The target is the ATP-dependent Clp protease proteolytic subunit from Trichlorobacter lovleyi.

Target sequence: MYVPMVVEQSGRGERAYDIYSRLLKERIVFLGGEINDQVADLVIAQLLFLEAEDPDKDIHLYINSPGGVVTAGMAIFDTMNYIKAPVSTICIGQAASMGAVLLTAGEKGKRFALPHARIMIHQPSGGSRGQATDIMIQAEEILRMKRELNRLLADLSGQPVERLEQDTERDFFMSAEEARNYGLIDAVMTRRPDGGD

Starting minibinder sequence: SEAERVKRETARALVAIVARYIRAKREGDGSFTKEDLRKAFDAALAIFFLANTNPEEARELLEMLRSGQAEEVYEYIKEKAKQ

In silico complex, binder last:
């Protein structure tokens, strides 16, 4: 996540934070890049801030992410469901792994992708070192996460869990239209709606 | 790296600032207003992005924010933005 250098250098009284403050006034949260704990905390803070401002208006979460740490992504996911404000999700560029989970976690009917977006789902990955028992504990935990994520994706897409289990065994890439047919998003947006901002 | 550490700590401070406001609103405590929330949030957001280019200054401002000097940090950042 970063701010364009041109804006930092060109505008009197404008700074990187000023652009993000202006986006927040429009109830826009941008999730760009890898999802880690610091990114998750930043997104969570913005979601909570926008709910505190107005719990009845939509929040617009724009996603361009390859994914990242599962627990960080799930913290964002849980916050999206916890707050009263509806969260619309829009994929620009890519939504992969936990990025795809967050994309499909948006308010039903308000989950979108732009026409050339790519969506990818797969099982969680991990590694472990240590004594044999410690390795087994870590393997059991990642398998638990795998089952929970496949159930979650099945619930959010309307697909049977067995399909998610098969499709997420390896990287499963989709175009925006294929993701809509799969049930991960509700529509492919070719242009911004008039007056719907 | 120090930039990454400051960013993580500042992101946590952002969450804490909002949580403080929500608690104050729930408890009817008028000592932390919506304007205070906005100033503190904007200050912390600025620190987060500053850490990418000047992590030492971002650390100093974060410590000021943590010590209750959110208004001073906000005014400092606002004045720097006018230059």
């Amino acid at each position: 996540m970063y701010v364009p250098m041109v804006v930092e250098q060109s505008g009197r009284g404008e700074r990187a934070y000023d652009i993000y403050s202006r986006l927040l006034k429009e109830r826009i949260v941008f999730l760009g890049g890898e999802i880690n704990d610091q990114v998750a905390d930043l997104v969570i803070a913005q979601l909570l801030f926008l709910e505190a401002e107005d719990p009845d208006k939509d929040i617009h979460l724009y996603i361009n992410s390859p994914g990242g740490v599962v627990t960080a992504g799930m913290a964002i996911f849980d916050t999206m469901n916890y707050i009263k404000a509806p969260v619309s999700t829009i994929c620009i560029g890519q939504a992969a792994s936990m990025g795809a989970v967050l994309l499909t976690a948006g308010e039903k009917g308000k989950r979108f992708a732009l026409p050339h977006a790519r969506i990818m789902i797969h099982q969680p990955s991990g590694g472990s070192r240590g004594q044999a028992t410690d390795i087994m504990i870590q393997a059991e935990e990642i398998l638990r996460m795998k089952r929970e994520l496949n159930r979650l994706l099945a619930d959010l897409s309307g697909q049977p869990v067995e399909r998610l289990e098969q499709d997420t065994e390896r990287d499963f890439f989709m175009s925006a239209e294929e993701a809509r047919n799969y049930g991960l998003i509700d529509a492919v947006m070719t242009r911004r709606p008039d007056g719907g901002d | 790296s120090e930039a990454e550490r400051v960013k993580r700590e500042t992101a946590r401070a952002l969450v804490a600032i909002v949580a403080r406001y929500i608690r104050a609103k729930r408890e009817g405590d008028g000592s932390f207003t919506k304007e205070d929330l906005r100033k503190a949030f904007d200050a912390a957001l600025a620190i987060f992005f500053l850490a990418n280019t000047n992590p030492e200054e971002a650390r100093e401002l974060l410590e000021m924010l943590r010590s209750g000097q959110a208004e001073e940090v906000y005014e400092y950042i606002k004045e720097k933005a006018k230059q």

All structures here are modeled, and the effects on binding are estimates that no experiment has tested.

Step 1, L45F: predicted binding holds about steady versus the starting design. On the binder's second helix, L45 rests against target Y17 and Y20. Phenylalanine keeps both and also reaches target L24, L42 and Q46. Elsewhere, binder R8 gains a salt bridge to target D37, and binder A11 and I22 meet target L42 and A52, respectively. The ring appears to fit, but the added contacts bring no clear benefit, so the starting design remains the current lead.

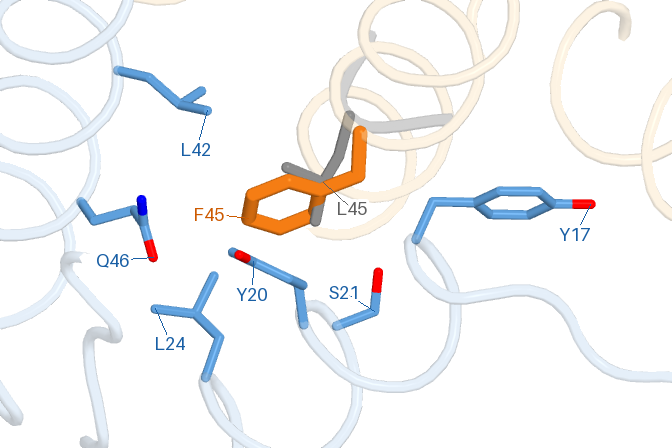
Binder edit L45F, with the old side chain in gray, the new one in orange, and target Y17, Y20, S21, L24, L42 and Q46 in blue. The close-ups each come from a single predicted structure, whose polar contacts are dashed; only those that persist from model to model count as bonds in the text.

Once R12H is made in step 2, the modeled interaction with the target is about as strong as in the current lead. Binder R12, on the first helix, has no consistent partner, and histidine only grazes target D41. The binder shifts, its R8 pairing with target D37 while its F49 leaves target A16. Neither side chain seems to contribute much at position 12, and the edit is dropped.

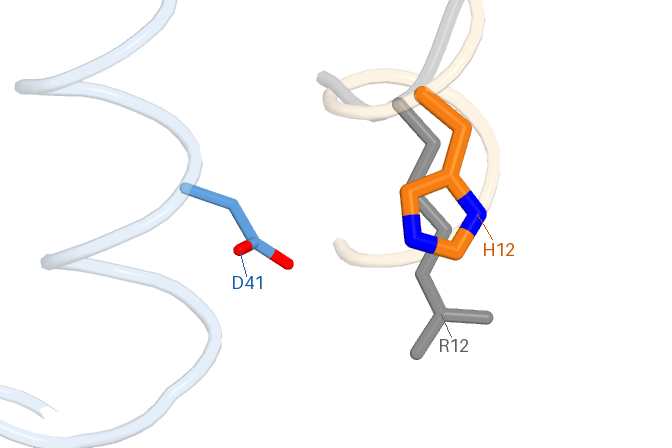
Binder edit R12H beside target D41.

Predicted binding verdict for step 3, V18F in the binder: greatly worsened. V18, on the first helix, sits against target L48 and F49. With phenylalanine there, the binder can no longer be placed reliably on the target. A plausible reading is that this hydrophobic patch has room for a compact valine but not for an aromatic ring. V18 stays.

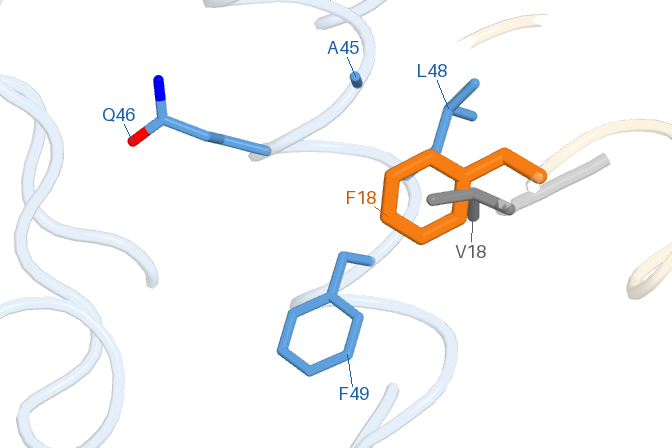
Binder edit V18F with target A45, Q46, L48 and F49.

If the binder is edited by L14M, as in step 4, it is expected to bind the target much more strongly. L14, on the first helix, only brushes target L42 and A45, whereas methionine settles against both. Its longer, unbranched side chain probably reaches a nonpolar surface that leucine cannot quite cover. Earlier in the same helix, binder E4 now meets target Q38, and binder R8 lies against target D37 and forms a salt bridge with it. The L14M variant becomes the current lead.

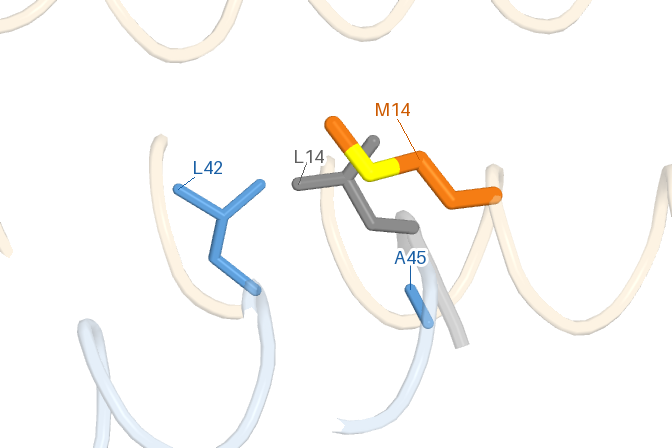
Binder edit L14M with target L42 and A45.

Step 5, A46G: predicted binding improves over the current lead. On the second helix, binder A46 presses against target Y17, while glycine makes only glancing contact. No new contact explains the gain. Glycine usually costs a helix some stability, but removing the methyl group may let the tyrosine sit more comfortably against the binder. A46G is carried forward alongside L14M.

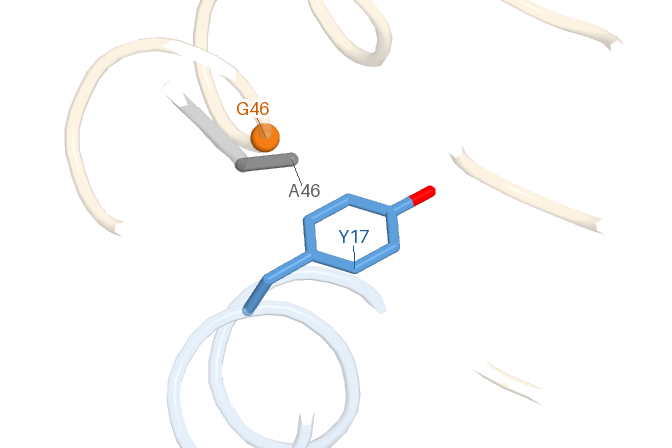
Binder edit A46G next to target Y17.

Once G46M is made in step 6, the computed interaction with the target is undermined. Where glycine skims target Y17, methionine extends to target D18. Its neighbors give up contacts, with binder D42 and L45 losing their packing against target Y17, and binder F49 losing target A16. Together with step 5, this suggests that bulk at position 46 keeps the second helix from seating closely. G46 stays.

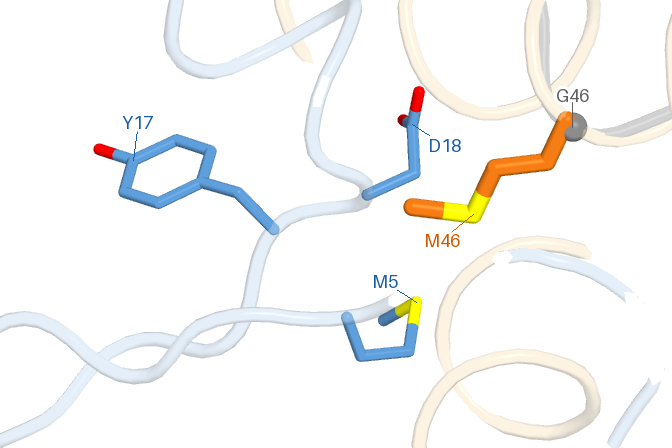
Binder edit G46M with target M5, Y17 and D18, the old binder overlaid on the new pose.

Predicted binding verdict for step 7, F41L in the binder: greatly worsened. From the second helix, F41 spans target L24, A45, Q46 and F49. The leucine variant yields no trustworthy bound arrangement, so there are no new contacts to compare. Leucine is also hydrophobic, which suggests that this site depends on the breadth and flat shape of the ring. The edit is dropped.

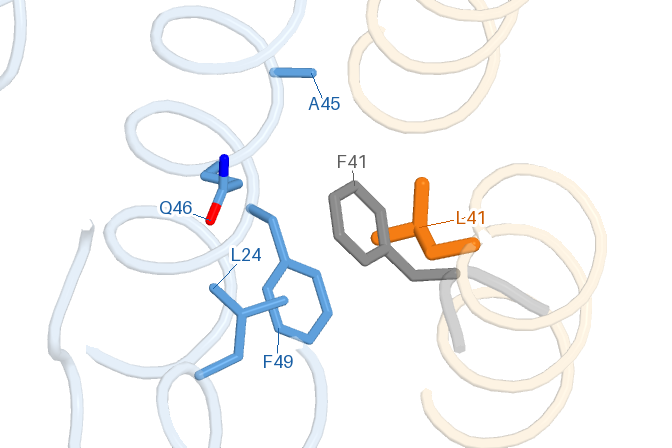
Binder edit F41L among target L24, A45, Q46 and F49.

If the binder is edited by F48I, as in step 8, it is expected to bind much less strongly. In the current lead, F48 on the second helix lies against target M1 and L42, whereas isoleucine scarcely reaches target Q38 and L42. The binder moves, so that its A11 trades target D41 for Q38 and L42, and its R12 forms a salt bridge with target D41. Binder M14 also loses target A45, and binder V15 loses target L48. The shorter, beta-branched side chain apparently cannot hold the helices in their former position. F48 stays.

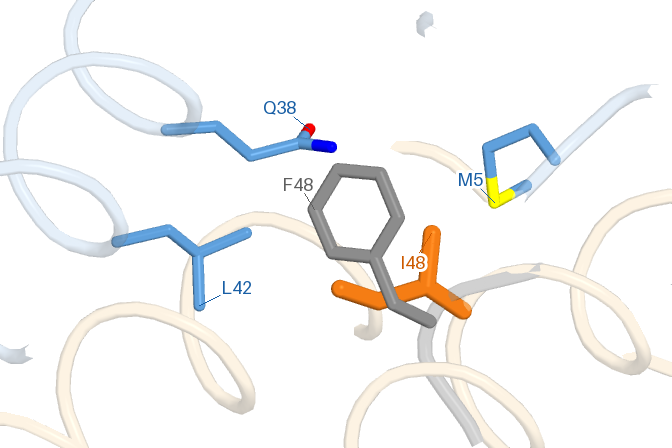
Binder edit F48I with target M5, Q38 and L42, the old binder overlaid on the new pose.

Step 9, D42L: predicted binding deteriorates versus the current lead. Binder D42, on the second helix, rests on target Y17 and hydrogen bonds to both Y17 and S21. Leucine touches target S21, but its side chain can make neither bond. Binder L45 loses target S21 and binder F49 loses target Y17, though binder N52 picks up target E8. The two hydroxyl-bearing target residues probably favor a polar partner here, and D42 stays.

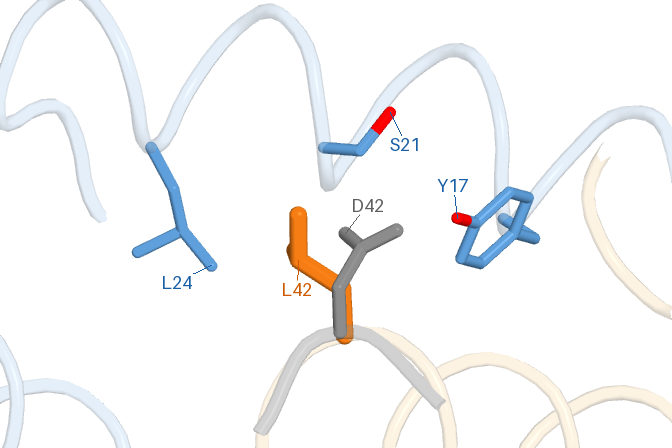
Binder edit D42L with target Y17, S21 and L24.

Once R8Y is made in step 10, the modeled interaction with the target is essentially preserved. In this comparison, arginine and tyrosine alike only graze target D41 from the first helix. The salt bridge to target D37 seen in earlier models does not appear here, so it may be a dispensable contact. The current lead keeps R8.

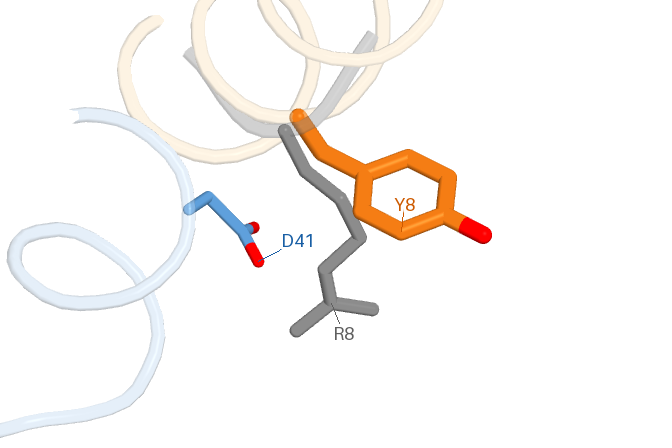
Binder edit R8Y near target D41.

Predicted binding verdict for step 11, F41V in the binder: worsened. Valine retains target F49 but gives up target L24, A45 and Q46. Packing also loosens along the second helix, between binder D42 and target Y17 and between binder L45 and target Y20 and S21. As in step 7, an aliphatic side chain seems unable to replace the ring, although the contacts do not explain why valine fares less badly than leucine. F41 stays.

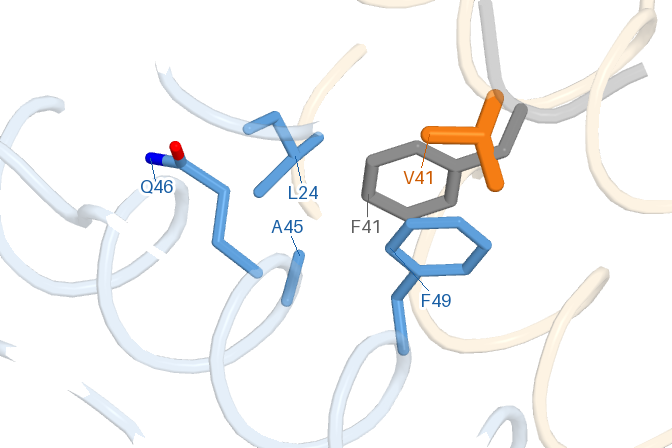
Binder edit F41V among target L24, A45, Q46 and F49.

If the binder is edited by A11L, as in step 12, it is expected to bind more strongly. On the first helix, A11 meets only target D41. Leucine keeps that contact and adds target L42, plausibly extending the hydrophobic patch formed by binder M14 one turn away. Binder E4 and K7 gain hydrogen bonds to target Q38 and binder T53 meets target G11, while binder V15 loses target L48. The current lead is now A11L+L14M+A46G.

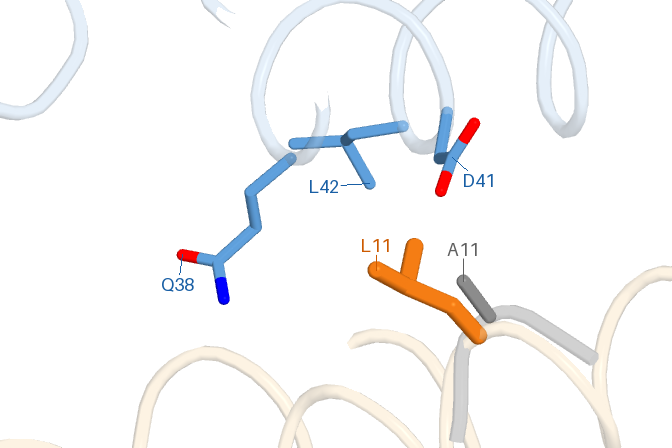
Binder edit A11L with target Q38, D41 and L42.

Step 13, L45F on this newer background: predicted binding holds about steady versus the current lead. Binder L45 contacts target Y17, Y20 and S21, and phenylalanine adds target L24, L42 and Q46. As in step 1, a wider reach makes little difference, perhaps because other binder side chains already cover those residues. L45 stays.

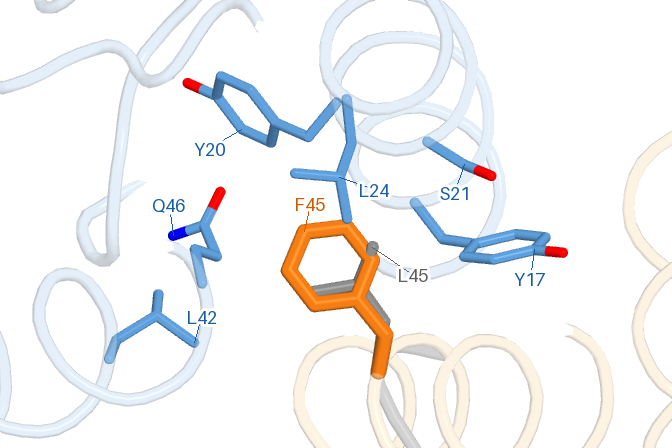
Binder edit L45F with target Y17, Y20, S21, L24, L42 and Q46.

Once R38Q is made in step 14, the computed interaction with the target remains much as in the current lead. Binder R38, on the second helix, lies along target F49 and E53 and forms a salt bridge with the latter. Glutamine still rests on target F49 and offers target E53 a hydrogen bond instead. A neutral polar partner thus seems sufficient, but with no gain the edit is dropped.

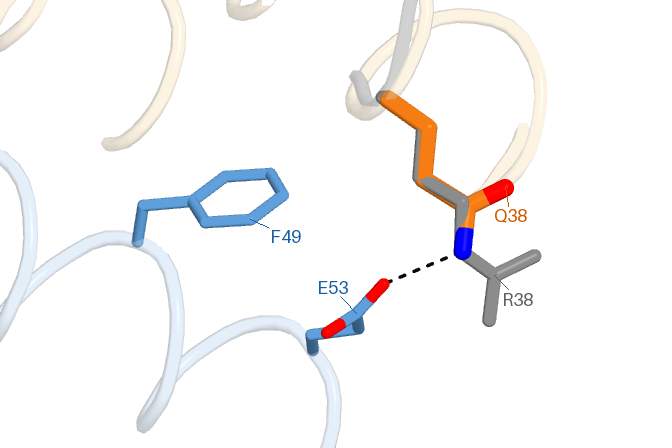
Binder edit R38Q with target F49 and E53.

Predicted binding verdict for step 15, L37W in the binder: greatly worsened. L37, on the second helix, fits against target F49 and A52. Despite its size, tryptophan makes only faint contact with target F49. Binder I22 picks up target A52, but binder R38 loses its packing against target E53 and binder L45 loses target S21. The indole is probably too bulky for the space leucine occupies. L37 stays.

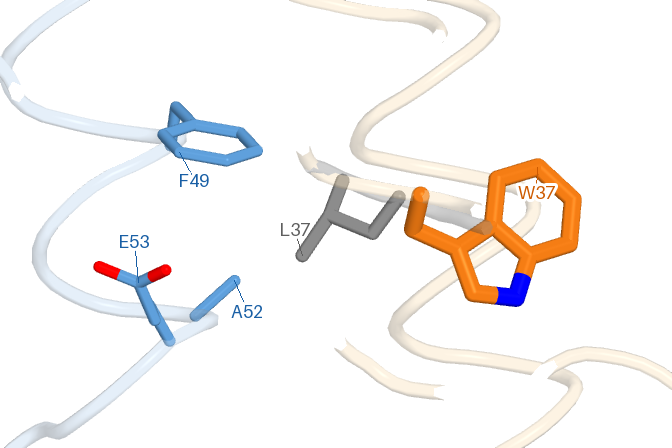
Binder edit L37W with target F49, A52 and E53.

The best design in the series is A11L+L14M+A46G. It is predicted to bind far better than the starting design, and its interface is modeled with confidence.

Final sequence: SEAERVKRETLRAMVAIVARYIRAKREGDGSFTKEDLRKAFDAALGIFFLANTNPEEARELLEMLRSGQAEEVYEYIKEKAKQ

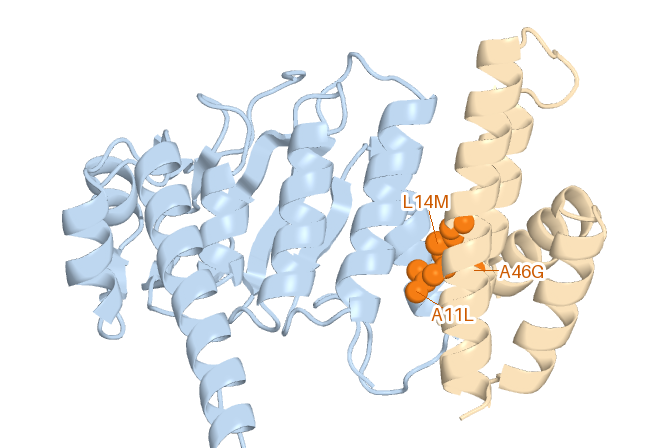
The whole final complex, with the target in pale blue, the binder in pale orange and the side chains changed by A11L+L14M+A46G as orange spheres.

Against this target, the predictions favor two helices presenting hydrophobic side chains closely matched to the available space. On the binder's first helix, that means leucine at 11 and methionine at 14 to cover target D41, L42 and A45, and a compact valine at 18 against target L48 and F49. On the second, it means leucine at 37 against target F49 and A52, phenylalanine at 41 across target L24, A45, Q46 and F49, and phenylalanine at 48 against target L42. Binder position 45 accepts leucine or phenylalanine beside target Y17 and Y20, which are also covered by binder F49, a position not varied here.

Around that core, the models prefer a hydrogen-bonding aspartate at binder position 42 for target Y17 and S21, and glycine at binder position 46. Arginine or glutamine at binder position 38 serves target E53, and the edits tried at 8 and 12 matter little. The changes predicted to weaken binding are bulky side chains at binder positions 18, 37 and 46, smaller aliphatic replacements for the rings at 41 and 48, and a nonpolar side chain at 42.